How does a protein grip the exposed edge of a β-sheet? The edge offers backbone hydrogen bonds to a partner strand, but the partner must also fit the mix of nonpolar and charged side chains around it. Here the edge lies beside a helix in an ACT domain-containing protein from an unclassified Sphingomonas, and the partner is a 75-residue minibinder.

Target sequence: MTDPQQITVDFTPGEGAVGRIVGLVERRGFELRGLAMHDRDGRASMTLDLIARDAGRRLDVLDLQLRRLIGVHHVSTSPATDIAQ

Starting binder: PARRLLLYAEIIIVHGRRRVLLRVRVEREGDAVTIIIRIRALDDDGGRRLRAANIIVQIAIRLLHIRFRRLPPPQ

The binder's third strand pairs with the target's edge from Arg33 to Asp39, while its helix lies across target Val18, Gly19, Val22 and Glu26. All structures and binding outcomes here are computer predictions, not measurements. Each variant is compared with the baseline, the best design so far, and swaps are always in the binder.

## Variant 1

Tyrosine in place of both Ile39 and Arg51 is predicted to be harmful. On the strand, Tyr39 adds a hydrogen bond to the backbone of target Leu32, but on the helix, Tyr51 only grazes target Glu26, where arginine packed. Either swap could be responsible.

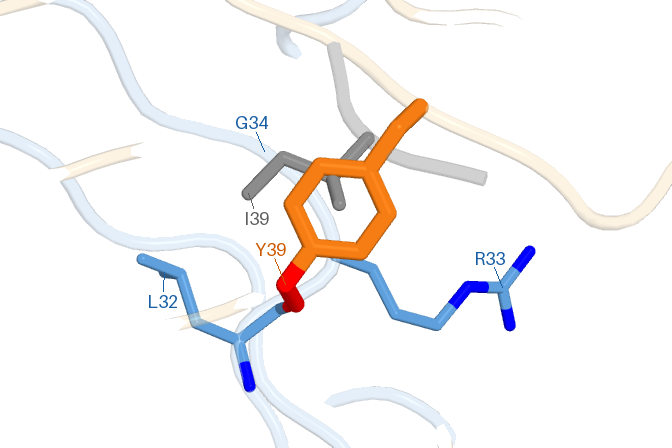
Tyrosine in place of Ile39 near target Leu32 and Arg33, with the old side chain gray, the new orange and the target blue. Only one of the repeated predictions is pictured each time, with dashes for its possible hydrogen bonds; only those that persist from model to model count as bonds in the text.

## Variant 2

Proline in place of Arg51, with isoleucine in place of Ala60, is predicted to be harmless. The helix loses most of position 51's contact with target Glu26, while Ile60 reaches target Val18 and Leu35. These effects may cancel, and the baseline stays.

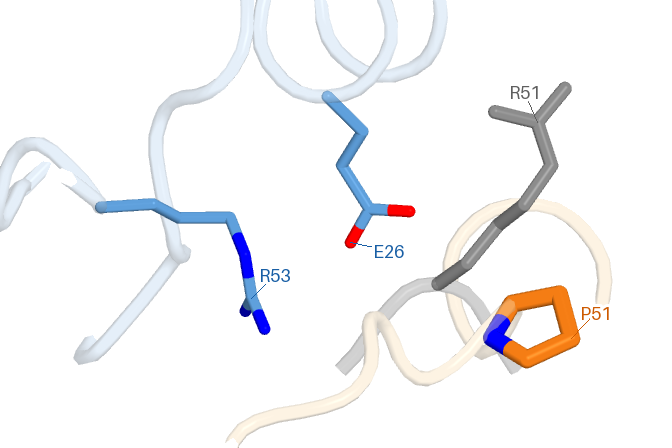
Proline in place of Arg51, near target Glu26 and Arg53.

## Variant 3

Alanine in place of Ile37 and phenylalanine in place of Ile39 are predicted to diminish binding. Both keep their backbone pairing and now touch target Leu35, but binder Ile36 loses target Ala36. Redistributing bulk may disturb how the strand sits.

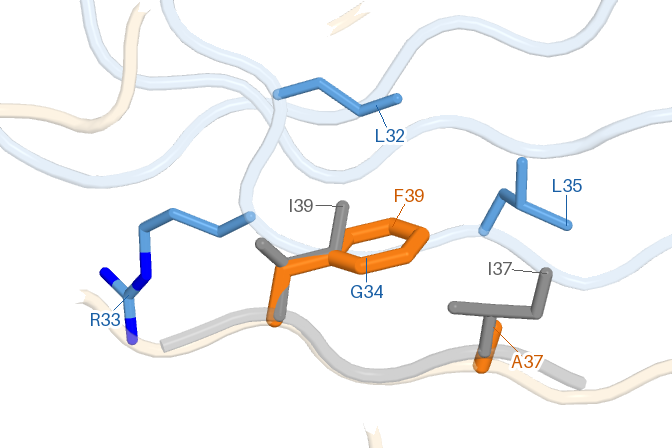
Alanine in place of Ile37 and phenylalanine in place of Ile39, along target Leu32 to Leu35.

## Variant 4

With methionine in place of Ile37 and leucine in place of Arg69, predicted binding is about unchanged. Met37 adds packing against target Leu35, perhaps offsetting the loss of Arg69's salt bridge to target Asp39 and binder Ile61's contact with target Met37. Neither swap is kept.

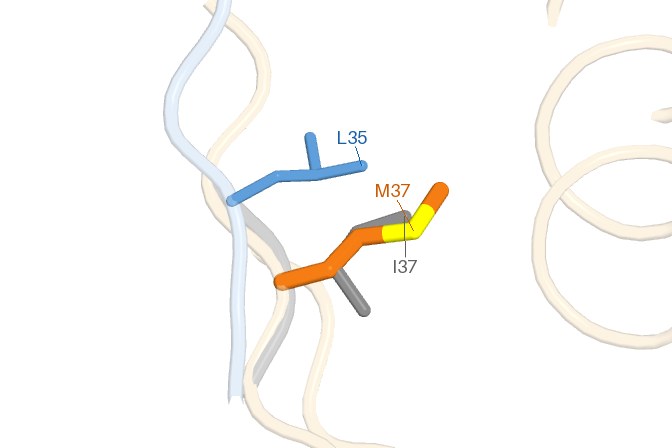
Methionine in place of Ile37, beside target Leu35.

## Variant 5

Tyrosine in place of Ile35 and aspartate in place of Ile39 are expected to make a weaker binder. Tyr35 meets target Met37, but Asp39 gives up target Leu32, and the binder shifts. A carboxylate is probably a poor partner for that leucine.

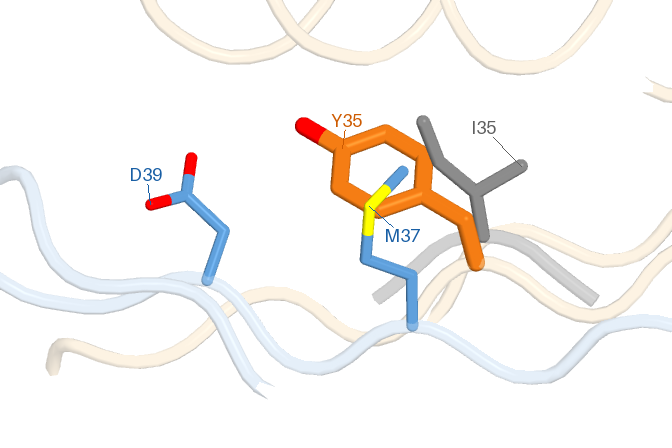
Tyrosine in place of Ile35, near target Met37 and Asp39.

## Variant 6

Isoleucine in place of both Val24 and Val33 is predicted to boost binding, and both swaps enter the baseline. Position 24, on the second strand, has no stable target contact, and position 33 keeps its backbone bond to target Asp39. The contacts do not explain the gain.

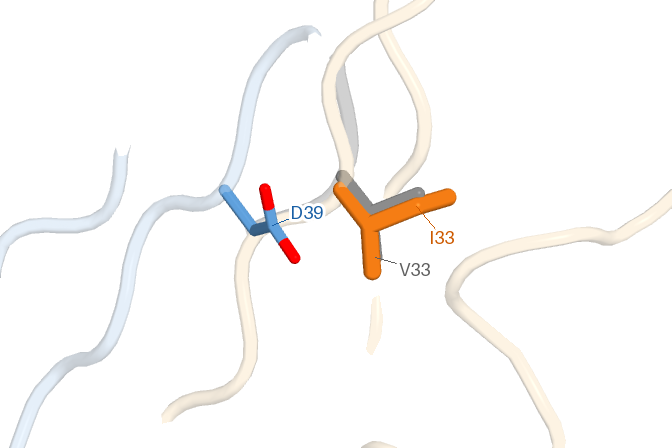
Isoleucine in place of Val33, beside target Asp39.

## Variant 7

Tyrosine in place of Ala41, valine in place of Asn54 and histidine in place of Arg62 are predicted to be helpful, and all carry forward. Unlike alanine, Tyr41 rests against target Glu31 and hydrogen-bonds to the backbone of target Leu32. The two helix swaps shed only faint contacts, so the extended grip along the strand is a plausible cause, though it is not isolated.

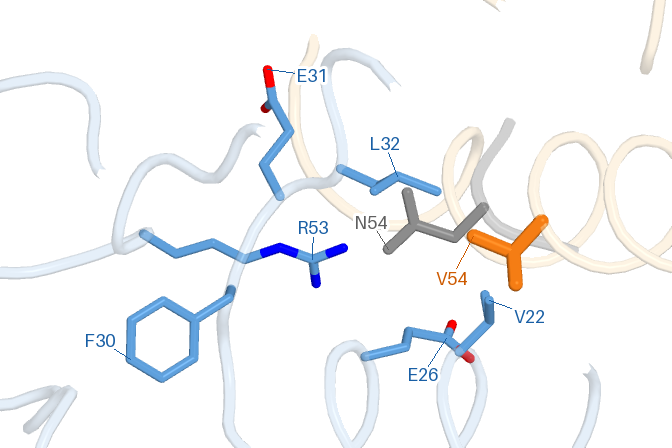
Valine in place of Asn54, near target Val22, Glu26 and Leu32.

## Variant 8

Tyrosine in place of Arg38, together with methionine in place of Tyr41, is predicted to be very harmful. Position 38 trades a salt bridge with target Asp49 for contact with target Ala84. Met41, lacking tyrosine's ring and hydroxyl, retains neither its packing nor its hydrogen bond.

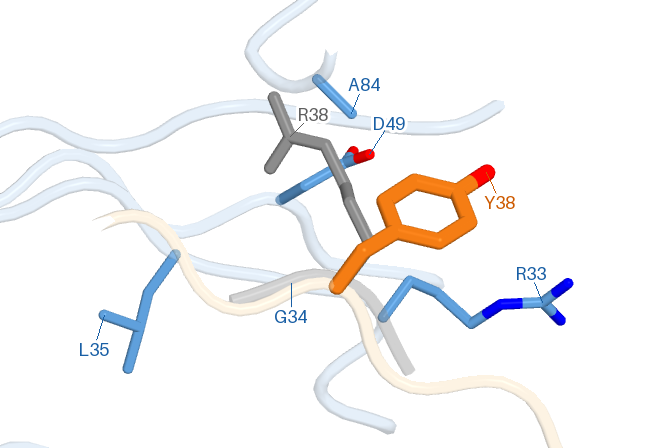
Tyrosine in place of Arg38, near target Asp49 and Ala84.

## Variant 9

A much weaker binder is expected from tryptophan in place of Ile37 and tyrosine in place of Gln58. Trp37 touches target Leu35, but position 58 loses target Gly19 and Val22, and binder Ile61 loses target Val18. The large rings may keep the helices from fitting together.

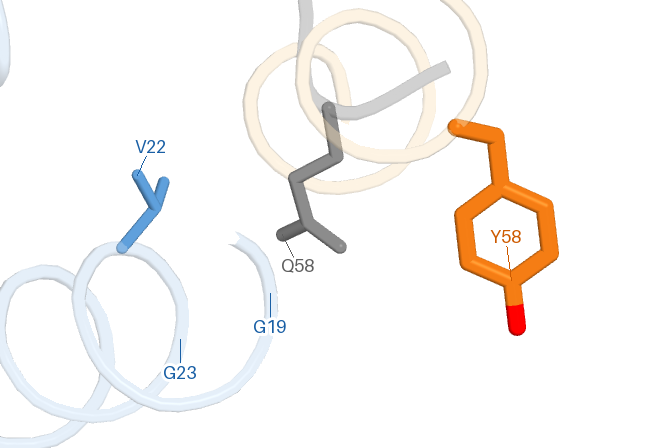
Tyrosine in place of Gln58, near target Gly19 and Val22.

## Variant 10

Histidine in place of Ile33 and lysine in place of Leu50 are predicted to diminish binding. His33 keeps the backbone bond to target Asp39, and Lys50, in a loop, merely brushes target Glu26. The binder's helix loses contacts with target Pro13, Val22 and Leu35, suggesting an indirect cost.

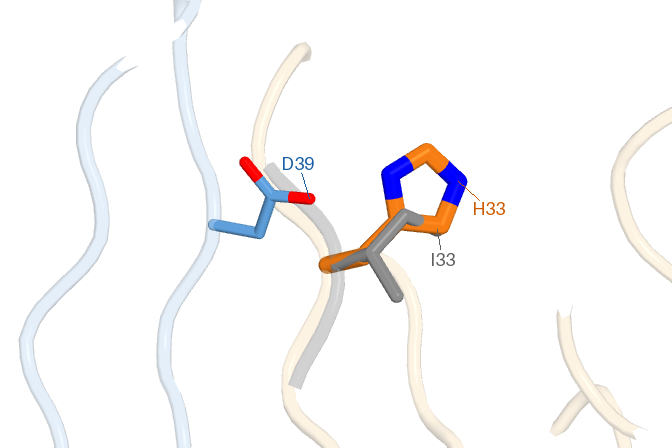
Histidine in place of Ile33, beside target Asp39.

## Variant 11

Valine in place of both Arg38 and Gln58 is expected to give a stronger binder, which becomes the baseline. Val38 forfeits the salt bridge to target Asp49, while Val58 adds target Val18 to the existing contacts with Gly19 and Val22. A compact nonpolar side chain plausibly suits this patch, where glycine leaves room between two valines.

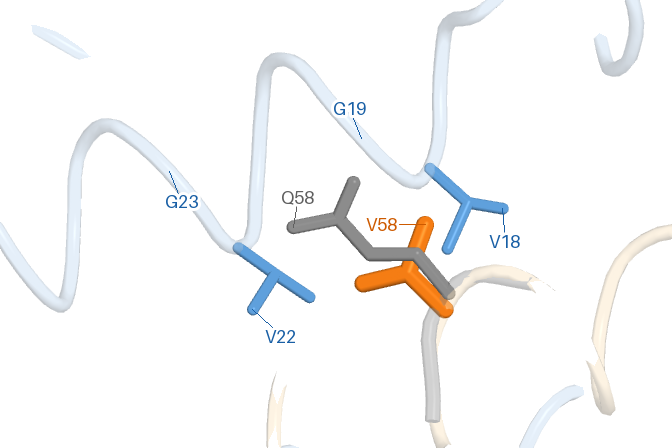
Valine in place of Gln58, near target Val18, Gly19 and Val22.

## Variant 12

Leucine in place of Ala32 and valine in place of Ile35 are predicted to diminish binding sharply. In the baseline, Ala32 lies against target Arg40 and Ile35 pairs with target Met37. The variant cannot be placed reliably, so its contacts offer no explanation.

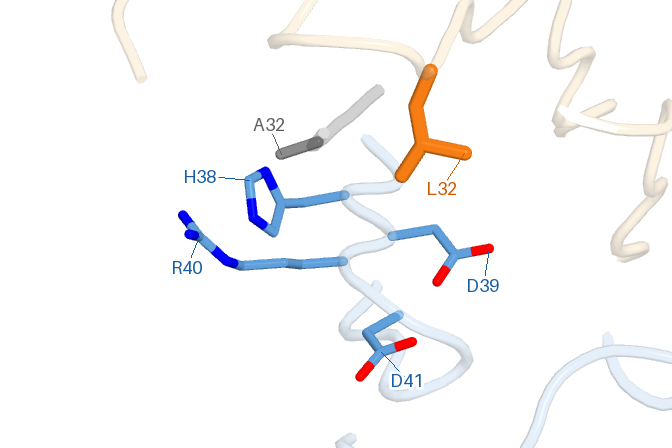
Leucine in place of Ala32, overlaid on the baseline pose near target His38 and Arg40.

## Variant 13

Arginine in place of Val38, proline in place of Asp44 and aspartate in place of Val58 are predicted to be harmful. The salt bridge to target Asp49 returns, and loop position 44 still has no stable contact. Asp58 hydrogen-bonds to the backbone of target Gly19 but loses target Val18 and Val22. That bond may not repay putting a charge on a nonpolar patch.

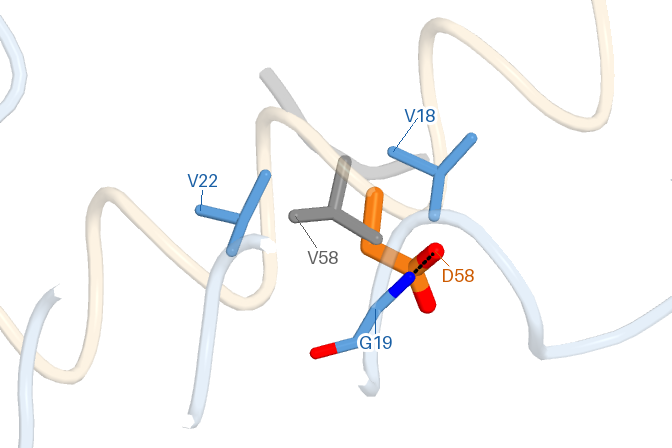
Aspartate in place of Val58, near target Val18, Gly19 and Val22.

## Variant 14

With leucine in place of Ala32, valine in place of His65 and arginine in place of Ile66, the binder is expected to be far weaker. No trustworthy arrangement emerges. Baseline His65 touches target Pro13 and Met37 and hydrogen-bonds to target Asp39. Valine's side chain cannot make that bond, which may contribute.

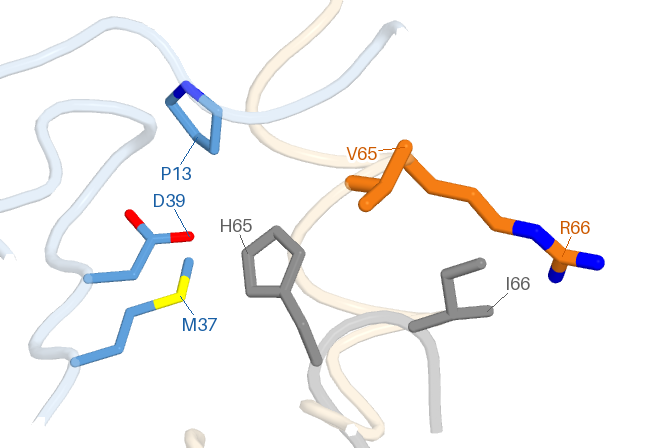
Valine in place of His65 and arginine in place of Ile66, overlaid on the baseline pose near target Pro13, Met37 and Asp39.

## Variant 15

Valine in place of Ile35, proline in place of Arg49 and aspartate in place of Val58 are predicted to diminish binding greatly. Val35 stays paired with target Met37, but Pro49 removes the loop's salt bridge to target Glu26, and Asp58 again loses both target valines. Several costs may be accumulating.

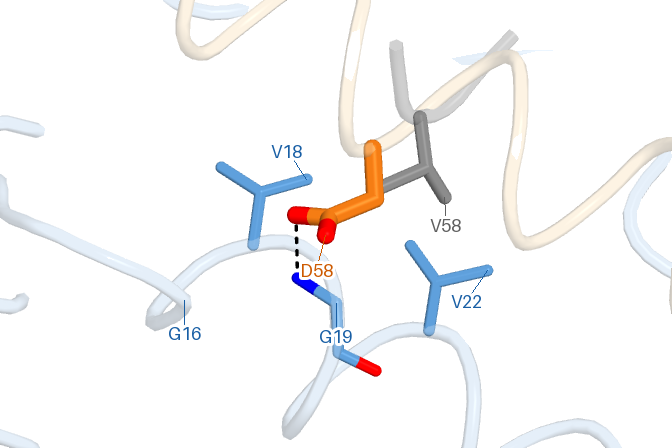
Aspartate in place of Val58, near target Gly16, Val18, Gly19 and Val22.

## Variant 16

Leucine in place of Ala32, with aspartate in place of Val58, is predicted to be harmful. Leu32 reaches target His38 as well as Arg40, while Asp58 contacts only target Gly19. Lost nonpolar packing is again the likely cost.

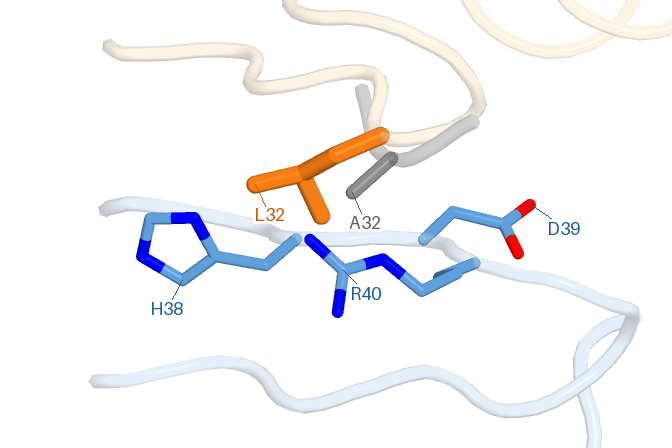
Leucine in place of Ala32, near target His38 and Arg40.

## Variant 17

Valine in place of both Ile33 and Ile37 is predicted to be harmless, though neither is adopted. The backbone bonds to target Asp39 and Leu35 persist, consistent with both side chains being β-branched and comfortable in strands.

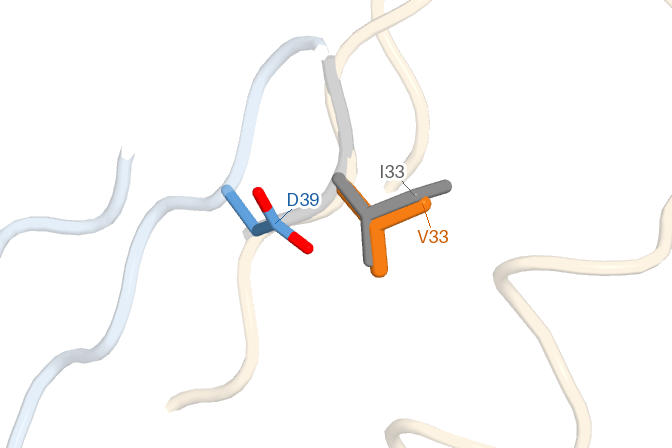
Valine in place of Ile33, beside target Asp39.

## Variant 18

Leucine in place of Ala32, arginine in place of Val38 and proline in place of Arg49 are predicted to be roughly neutral, so the baseline stands. A salt bridge to target Asp49 replaces the one to target Glu26, and Leu32 adds target His38. Since Leu32 is tolerated here, the large losses in variants 12 and 14 probably involve its companion swaps.

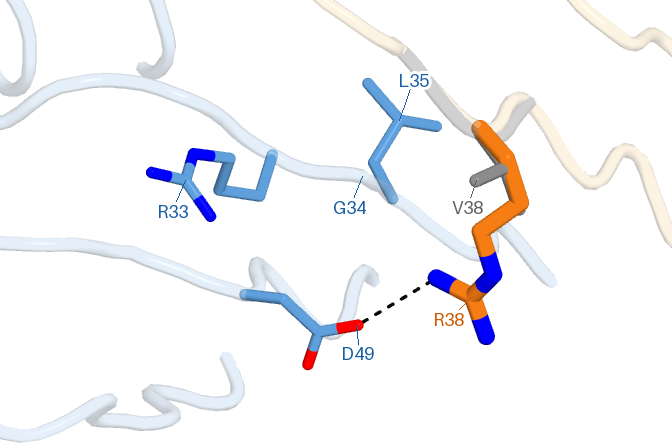
Arginine in place of Val38, near target Arg33 and Asp49.

## Variant 19

Valine in place of Ile39 and phenylalanine in place of Tyr41 are predicted to be severely harmful. The swaps trim two side chains that engaged target Glu31 to Arg33, and remove tyrosine's hydroxyl. That could loosen this end of the strand, but no reliable structure is available to check.

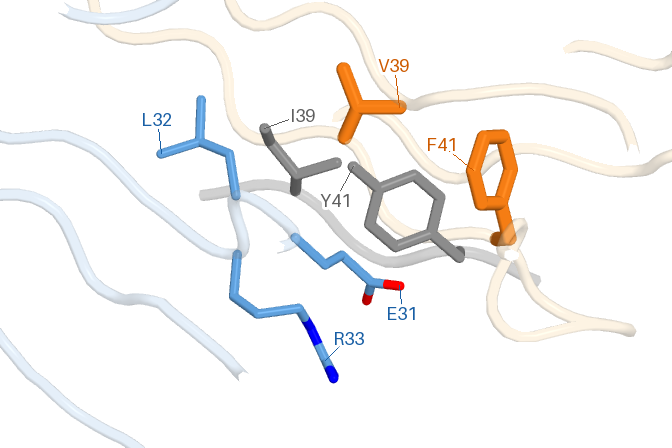
Valine in place of Ile39 and phenylalanine in place of Tyr41, overlaid on the baseline pose near target Glu31 to Arg33.

## What the target wants

The best design is variant 11, expected to be a far stronger binder than the start. It carries Ile24, Ile33, Val38, Tyr41, Val54, Val58 and His62.

Final binder: PARRLLLYAEIIIVHGRRRVLLRIRVEREGDAITIIIVIRYLDDDGGRRLRAAVIIVVIAIHLLHIRFRRLPPPQ

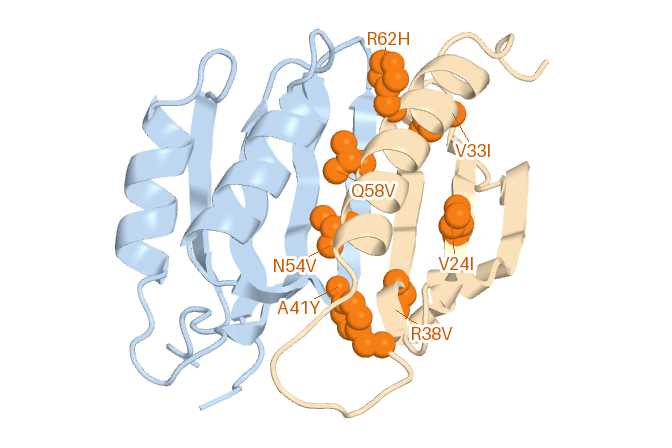
The final complex, with the target pale blue, the binder pale orange and changed side chains as orange spheres.

The predictions favor a strand whose positions 33, 35, 37 and 39 pair with target Asp39, Met37, Leu35 and Arg33. Isoleucine suits all four, with valine tolerated at 33 and 37, and tyrosine at 41 extends the grip. On the binder's helix, they favor compact, nonpolar Val58 against target Val18, Gly19 and Val22, supported by Ile61 and hydrogen-bonding His65. Individual salt bridges appear more negotiable.

The predictions disfavor variants with aspartate at 58, large rings at 37 and 58 together, or replacements for Ile35, Ile39 or Tyr41, even conservative ones. Because swaps always come in groups, each of these preferences remains an inference.